Scientist: What is the target?

Colleague: A phasin protein from Neptunomonas, possibly just one domain of it. The binder is a small helical protein.

Scientist: Here is the target sequence: MREDMIKDMTEKMKPITTMAEVNKSTAEQLISIQTEYMTDMFNAGVAQMKALSEVKEPKAAFELQIKYFKDLEARLNNVAEKDMATLAAAKEQFMDLIEKSVSEMTEVYGLDNVTKFMQTSQEKLEEVTKSFSPEMIGKKPPSTAKTASQKSAH

And the starting binder: SEEDEALIREARELVGFALSIAASIVAADERGEGPFSEEETGIPVSAILPTAVTITRAVSRRVAKRRRAQ

Predicted starting complex, target first:
Amino acid sequence: MREDMIKDMTEKMKPITTMAEVNKSTAEQLISIQTEYMTDMFNAGVAQMKALSEVKEPKAAFELQIKYFKDLEARLNNVAEKDMATLAAAKEQFMDLIEKSVSEMTEVYGLDNVTKFMQTSQEKLEEVTKSFSPEMIGKKPPSTAKTASQKSAH
Amino acid sequence: SEEDEALIREARELVGFALSIAASIVAADERGEGPFSEEETGIPVSAILPTAVTITRAVSRRVAKRRRAQ
């Protein structure tokens, strides 16, 4: 029973295997975004230290620091926007594929078995989220209503 | 405020989605079926955790600025 069902569900998870490739591509994009941000922040910090070492007047040094912190804030906002856009695009693709795959599997195996198959990933997610306290919730438009658990990590 | 709560909820949802991506990669790696090469497999948390921190910091700062402006 379990071996035959797992094998058949794995074969029907071919769209889910495609989602694993989307997950890999998304992770690679996020790595690239974060690496560029860290490199830019390092270079900006080095440039700031050099600029401060050449300034003699306290007023000029203070103005350099104000400009630097405003620049850091702008960079933080920009990288967060890139991160969120990347995740939103991936989530949209993921939701389309999941809806198709889950619907097909649910018709064959029933919701309970499909839910158990999916819970392995959720258990790993809980281990990771303990270090950060974010909620494990998908935001959905009303057109794809779900009864997933709702948790707040405030 | 309702705007602040909506922004926080959206950020939390996208961070939660990012963490599910990391968990999916780790689960696939434990089966030997991961999409990353052997050399790349060890960094799914290192790819996602900084993203989560970045989003949280940016959103928290935007909310703080809005509260001061009110």

Where do they meet?

Colleague: On a helical surface of the target that mixes nonpolar residues, such as Leu76, Met84 and Leu87, with polar ones, such as Gln34 and Glu73. All structures and binding changes here are computed predictions, not observations.

Scientist: With the starting design as the reference, the first step puts arginine in place of the binder's Glu10, which rests against the target's Met84. What is the expected affinity change?

Colleague: An increase, so this becomes the reference. Arg10 only grazes Met84, and the binder's Arg12 loses the target's Pro134. The contacts don't explain the gain.

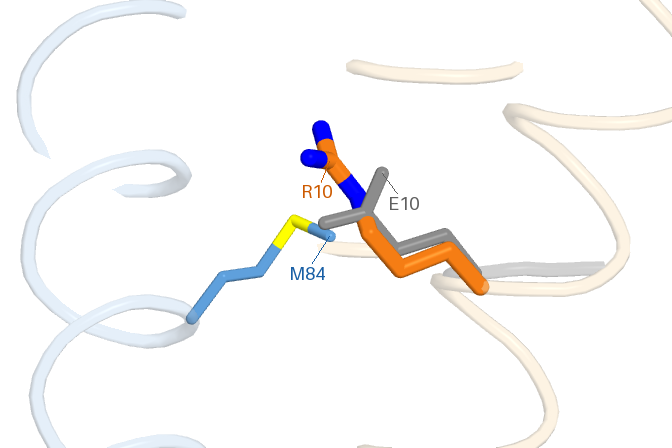
Arginine in place of Glu10 near Met84, with the old side chain gray, the new one orange and target residues blue, as in all close-ups. The close-ups each come from a single predicted structure, whose polar contacts are dashed; the text counts only contacts that most of the models share.

Scientist: The binder's Thr54 hydrogen-bonds to the target's Gln34 and lies against Val79 and Ala80. Is arginine there worth pursuing?

Colleague: No, predicted binding is far worse, with no reliable placement of the binder. A long, charged side chain probably suits this close-fitting spot poorly.

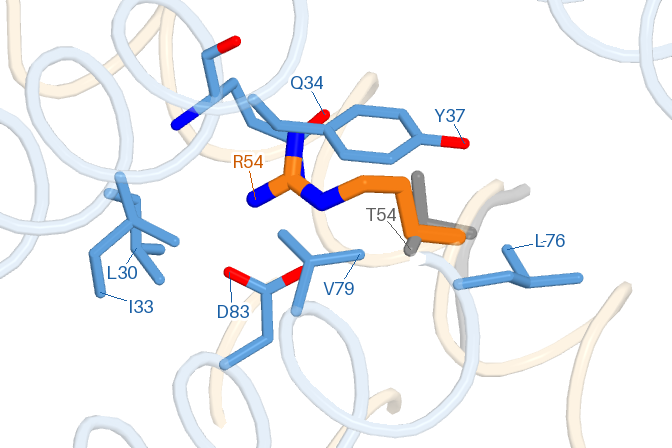
Arginine in place of Thr54, overlaid on the earlier pose near Gln34, Val79 and Asp83.

Scientist: Consider tryptophan in place of Ile21, which contacts the target's Asn23 and Thr26, plus glutamate in place of Arg61, which brushes Glu73 and Leu76. Do they raise, lower or preserve binding?

Colleague: They lower it sharply in the prediction, leaving no trustworthy pose. Tryptophan may be too bulky, or glutamate may repel Glu73; the pair can't be separated.

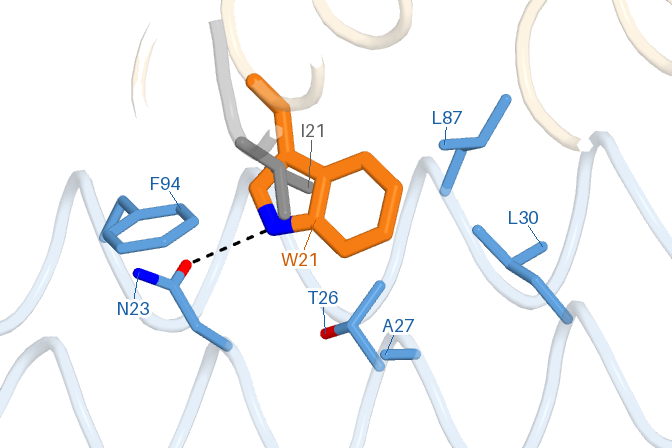
Tryptophan in place of Ile21, with Asn23, Thr26 and Phe94.

Scientist: What is expected from aspartate in place of Thr54, the residue touching the target's Gln34, Val79 and Ala80?

Colleague: A large decrease, again without a dependable pose. Aspartate is small, so length can't be the whole problem. Either charge is probably costly beside those nonpolar residues.

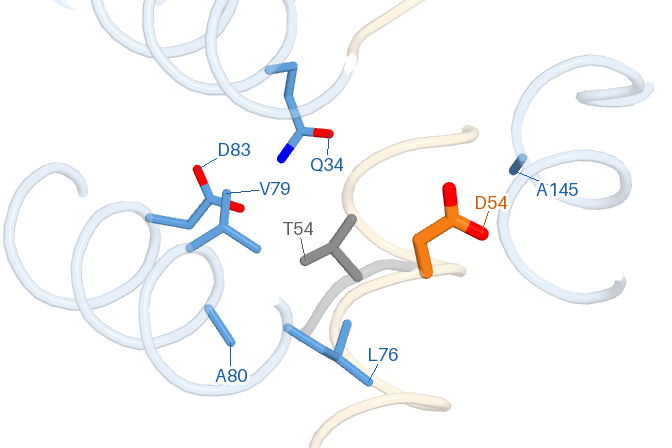
Aspartate in place of Thr54, overlaid on the earlier pose near Gln34, Val79 and Ala80.

Scientist: Next come alanine in place of Pro44, which has no steady target contact, and glutamine in place of Arg62, which touches the target's Asn77 and forms a salt bridge with Glu81. Worth pursuing?

Colleague: Yes, predicted binding is far better, and both enter the reference. The pose shifts: Gln62 hydrogen-bonds to Asn77, Ala44 skims the target's Ala27 and Ile31, and the binder's Phe36 gains Ala27, while its Arg57 eases off Leu76. Removing proline may help the second helix settle, but neither change can take the credit alone.

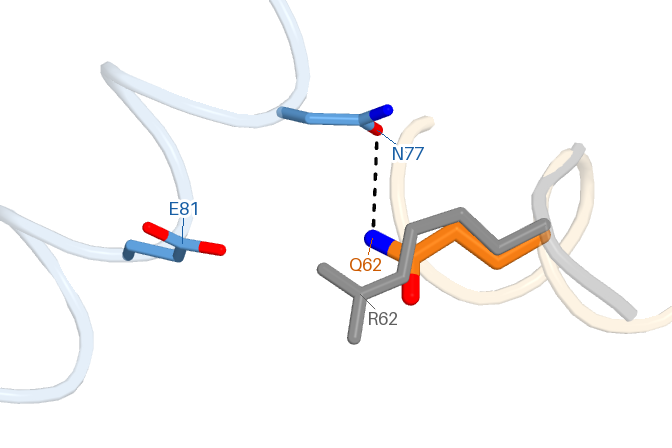
Glutamine in place of Arg62, with Asn77 and Glu81.

Scientist: In this pose, Thr54 still lies against the target's Val79 and Ala80. What does arginine in its place do to binding now?

Colleague: Lowers predicted binding. Arg54 reaches Tyr37, Leu76 and Val79 and forms a salt bridge with Asp83, but the binder's Gln62 loses Asn77. Accommodating the charged group seems to cost more than it returns.

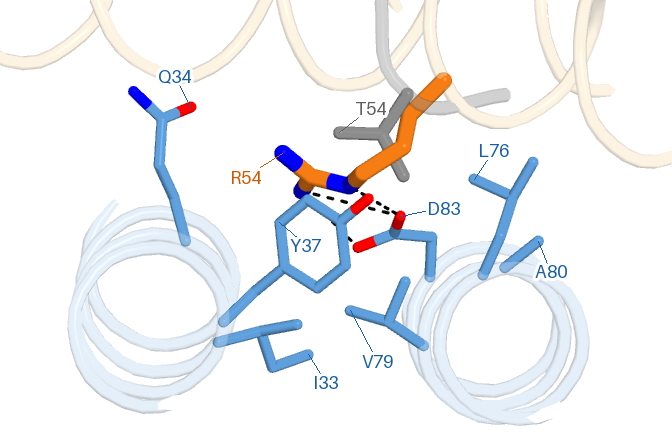
Arginine in place of Thr54, with Tyr37, Leu76, Val79 and Asp83.

Scientist: Arg10 lightly touches the target's Met84 and Ala88. What affinity change is expected with lysine instead?

Colleague: None to speak of, so arginine stays. Lys10 rests on Met84 and keeps the positive charge, making it a plausible equivalent.

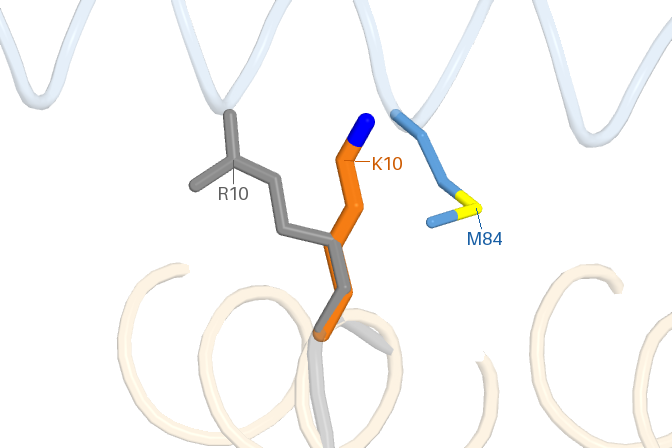
Lysine in place of Arg10, with Met84.

Scientist: Take histidine in place of Ile21, beside the target's Asn23 and Thr26, and leucine in place of Ile55, against Asp83 and Met84. Is that worth pursuing?

Colleague: No, modelled binding is far worse and the pose is uncertain. Both variants with a ring at position 21 fare badly, which hints at a shape constraint, though each carries a second change.

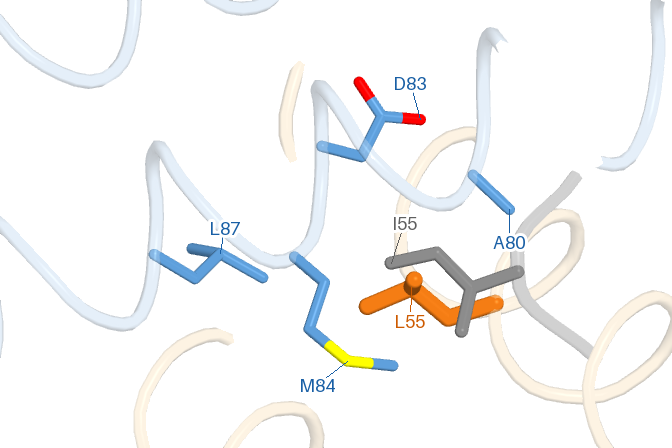
Leucine in place of Ile55, with Ala80, Asp83, Met84 and Leu87.

Scientist: Consider arginine in place of Pro50, which just reaches the target's Gln34. Does binding rise, fall or hold?

Colleague: It is predicted to rise, giving a new reference. Arg50 lies along Gln34 and Met38, and the binder's Thr51 gains a hydrogen bond to Gln34, although its Ile25 and Pro35 lose Asn23 and Ala20. The longer side chain probably covers more surface, and losing proline may steady the helix.

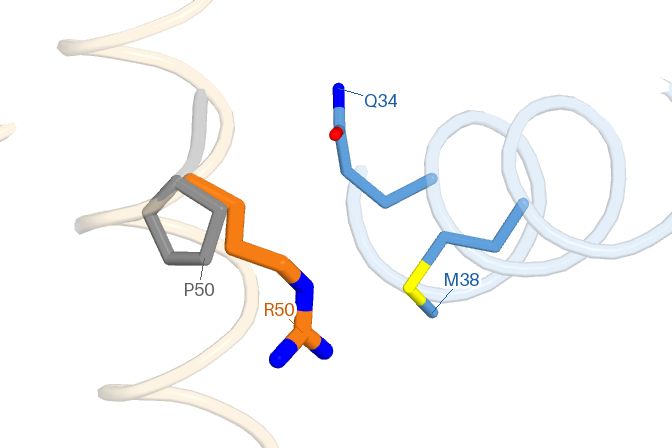
Arginine in place of Pro50, with Gln34 and Met38.

Scientist: Ala11 grazes the target's Met84, and Phe17 sits against Leu87, Ala90, Lys91 and Phe94. What is expected from arginine and leucine, respectively?

Colleague: Little change in affinity, so neither is kept. Arg11 makes no steady contact, Leu17 retains Lys91 and Phe94, and Thr51 loses its hydrogen bond. The binder's Ile21 now reaches Phe94, perhaps compensating.

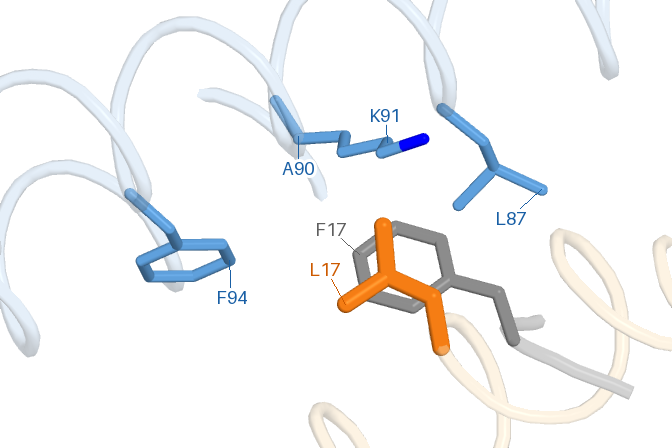
Leucine in place of Phe17, with Leu87, Ala90, Lys91 and Phe94.

Scientist: How about serine in place of Arg57, which brushes the target's Leu76, and leucine in place of Gln62, which hydrogen-bonds to Asn77? Worth pursuing?

Colleague: Not for binding; the prediction hardly moves. Ser57 still brushes Leu76, Leu62 has no lasting contact, and the binder's Arg61 loses its salt bridge to Glu73. Those polar links appear dispensable here.

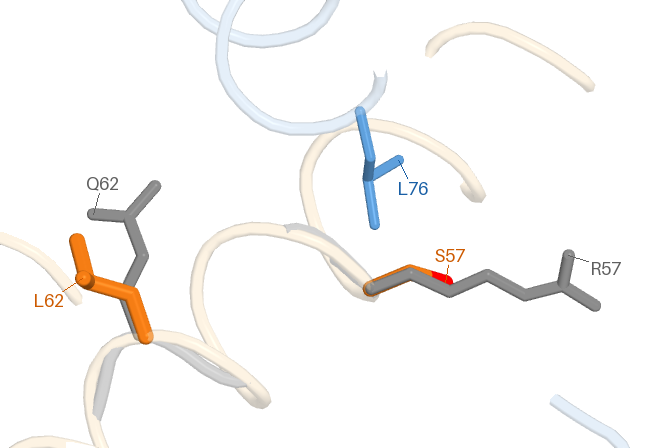
Serine in place of Arg57 and leucine in place of Gln62, with Leu76.

Scientist: Consider arginine in place of Glu13, which pairs with the target's Lys91, and lysine in place of Arg31, which has no steady contact. What happens to binding?

Colleague: It is predicted to hold. Neither new residue engages the target consistently, so the lost salt bridge probably contributes little.

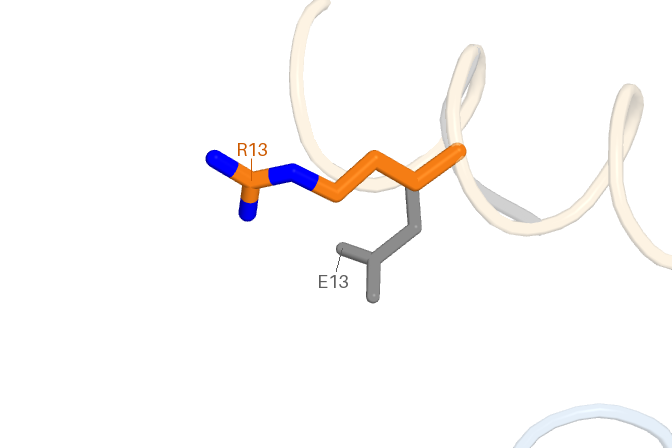
Arginine in place of Glu13, with no target residue close enough to draw.

Scientist: Now glutamate returns in place of Arg10, which skims the target's Met84 and Ala88, and tyrosine replaces Phe17, against Leu87, Ala90, Lys91 and Phe94. What is the expected affinity change?

Colleague: Essentially none. Glu10 contacts Met84. Tyr17 hydrogen-bonds to Ala90's backbone and touches Lys91, but gives up Leu87 and Phe94. The changes may offset each other, or Arg10 may matter less in this pose.

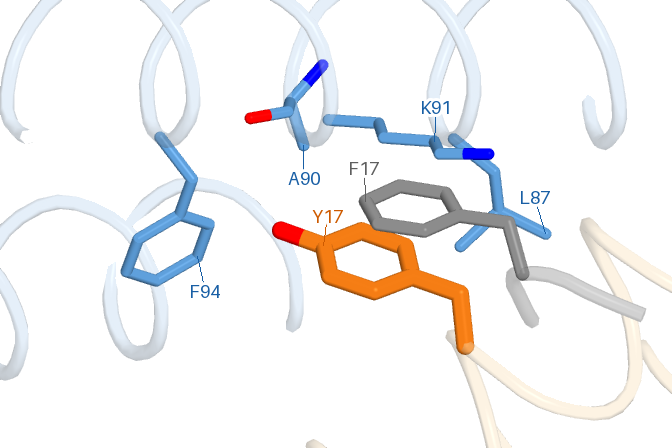
Tyrosine in place of Phe17, with Leu87, Ala90, Lys91 and Phe94.

Scientist: Arg61 forms a salt bridge with the target's Glu73. Is phenylalanine in its place worth pursuing?

Colleague: Not for affinity, which is modelled as about the same. Phe61 leans on Glu73, and Thr51 loses its hydrogen bond. The binder's Lys65 takes over the salt bridge, possibly cushioning the change.

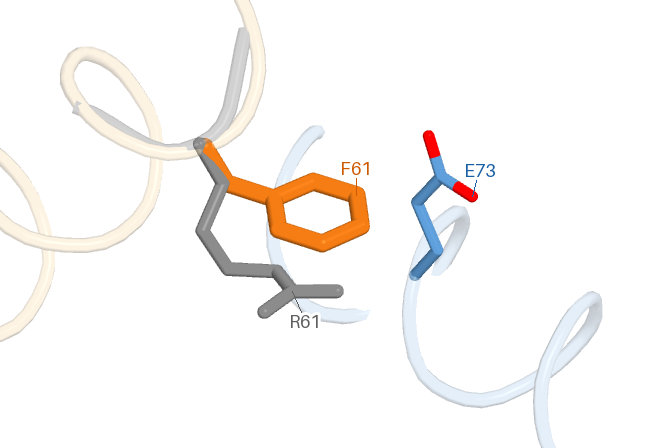
Phenylalanine in place of Arg61, with Glu73.

Scientist: Consider isoleucine in place of Arg50, along the target's Gln34 and Met38, with leucine in place of Ile55, against Asp83 and Met84. Do they raise, lower or preserve binding?

Colleague: They lower predicted binding. Ile50 reaches only Gln34. Leu55 adds Ala80, but the binder's Thr54 loses Val79 and Ala80. Lost reach or disturbed packing could each be responsible.

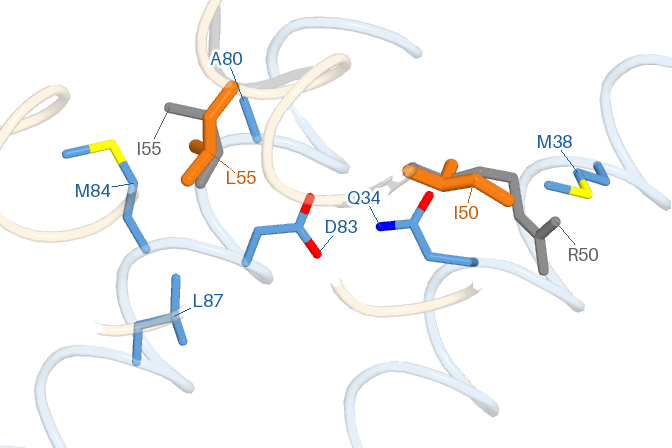
Isoleucine in place of Arg50 and leucine in place of Ile55, with Gln34, Met38, Ala80, Asp83 and Met84.

Scientist: Ala58 sits against the target's Leu76. What is expected from leucine there?

Colleague: A decrease in affinity. Leu58 contacts Asn77 and Ala80 instead, and the binder's Arg10 settles onto Met84. The extra bulk probably hinders the helices' close approach.

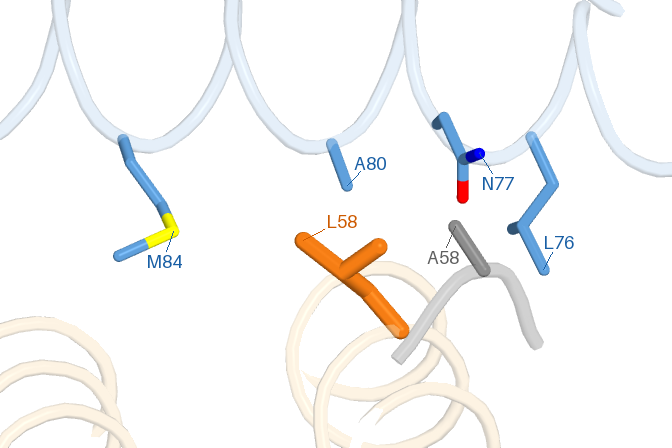
Leucine in place of Ala58, with Leu76, Asn77 and Ala80.

Scientist: Which design comes out best?

Colleague: The reference carrying Arg10, Ala44, Arg50 and Gln62. It is predicted to bind far better than the start, with a confidently modelled interface.

Its sequence is: SEEDEALIRRARELVGFALSIAASIVAADERGEGPFSEEETGIAVSAILRTAVTITRAVSRQVAKRRRAQ

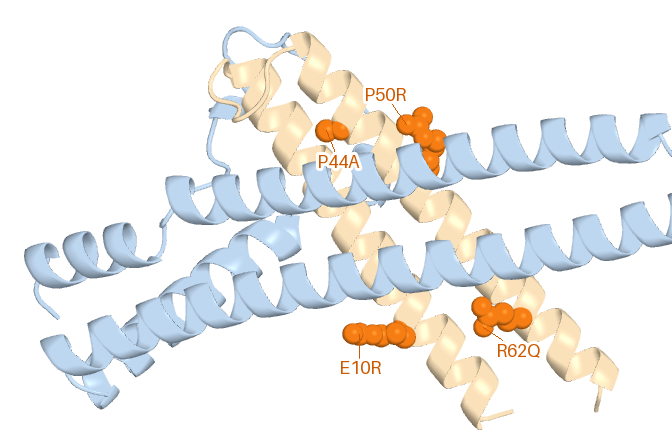
The final complex, with the target pale blue, the binder pale orange and side chains that differ from the start as orange spheres.

Scientist: So what does this target want from a binder?

Colleague: The predictions favor a close-fitting second helix: small, uncharged Thr54 against the target's Val79 and Ala80, little Ala58 against Leu76, and long Arg50 along Gln34 and Met38. They also favor Ala44 and Gln62 as a pair. Ile55 against Asp83 and Met84, and Ile21 against Asn23 and Thr26, look worth keeping, though neither is changed alone.

The binder's Leu14, Phe17 and Ala18 supply nonpolar cover around the target's Leu87, with leucine or tyrosine apparently tolerated at 17. The salt bridges from binder positions 13 and 61 seem optional. Designs fare worse with charge at 54 or bulk at 58 and, less certainly, with rings at 21 or leucine at 55.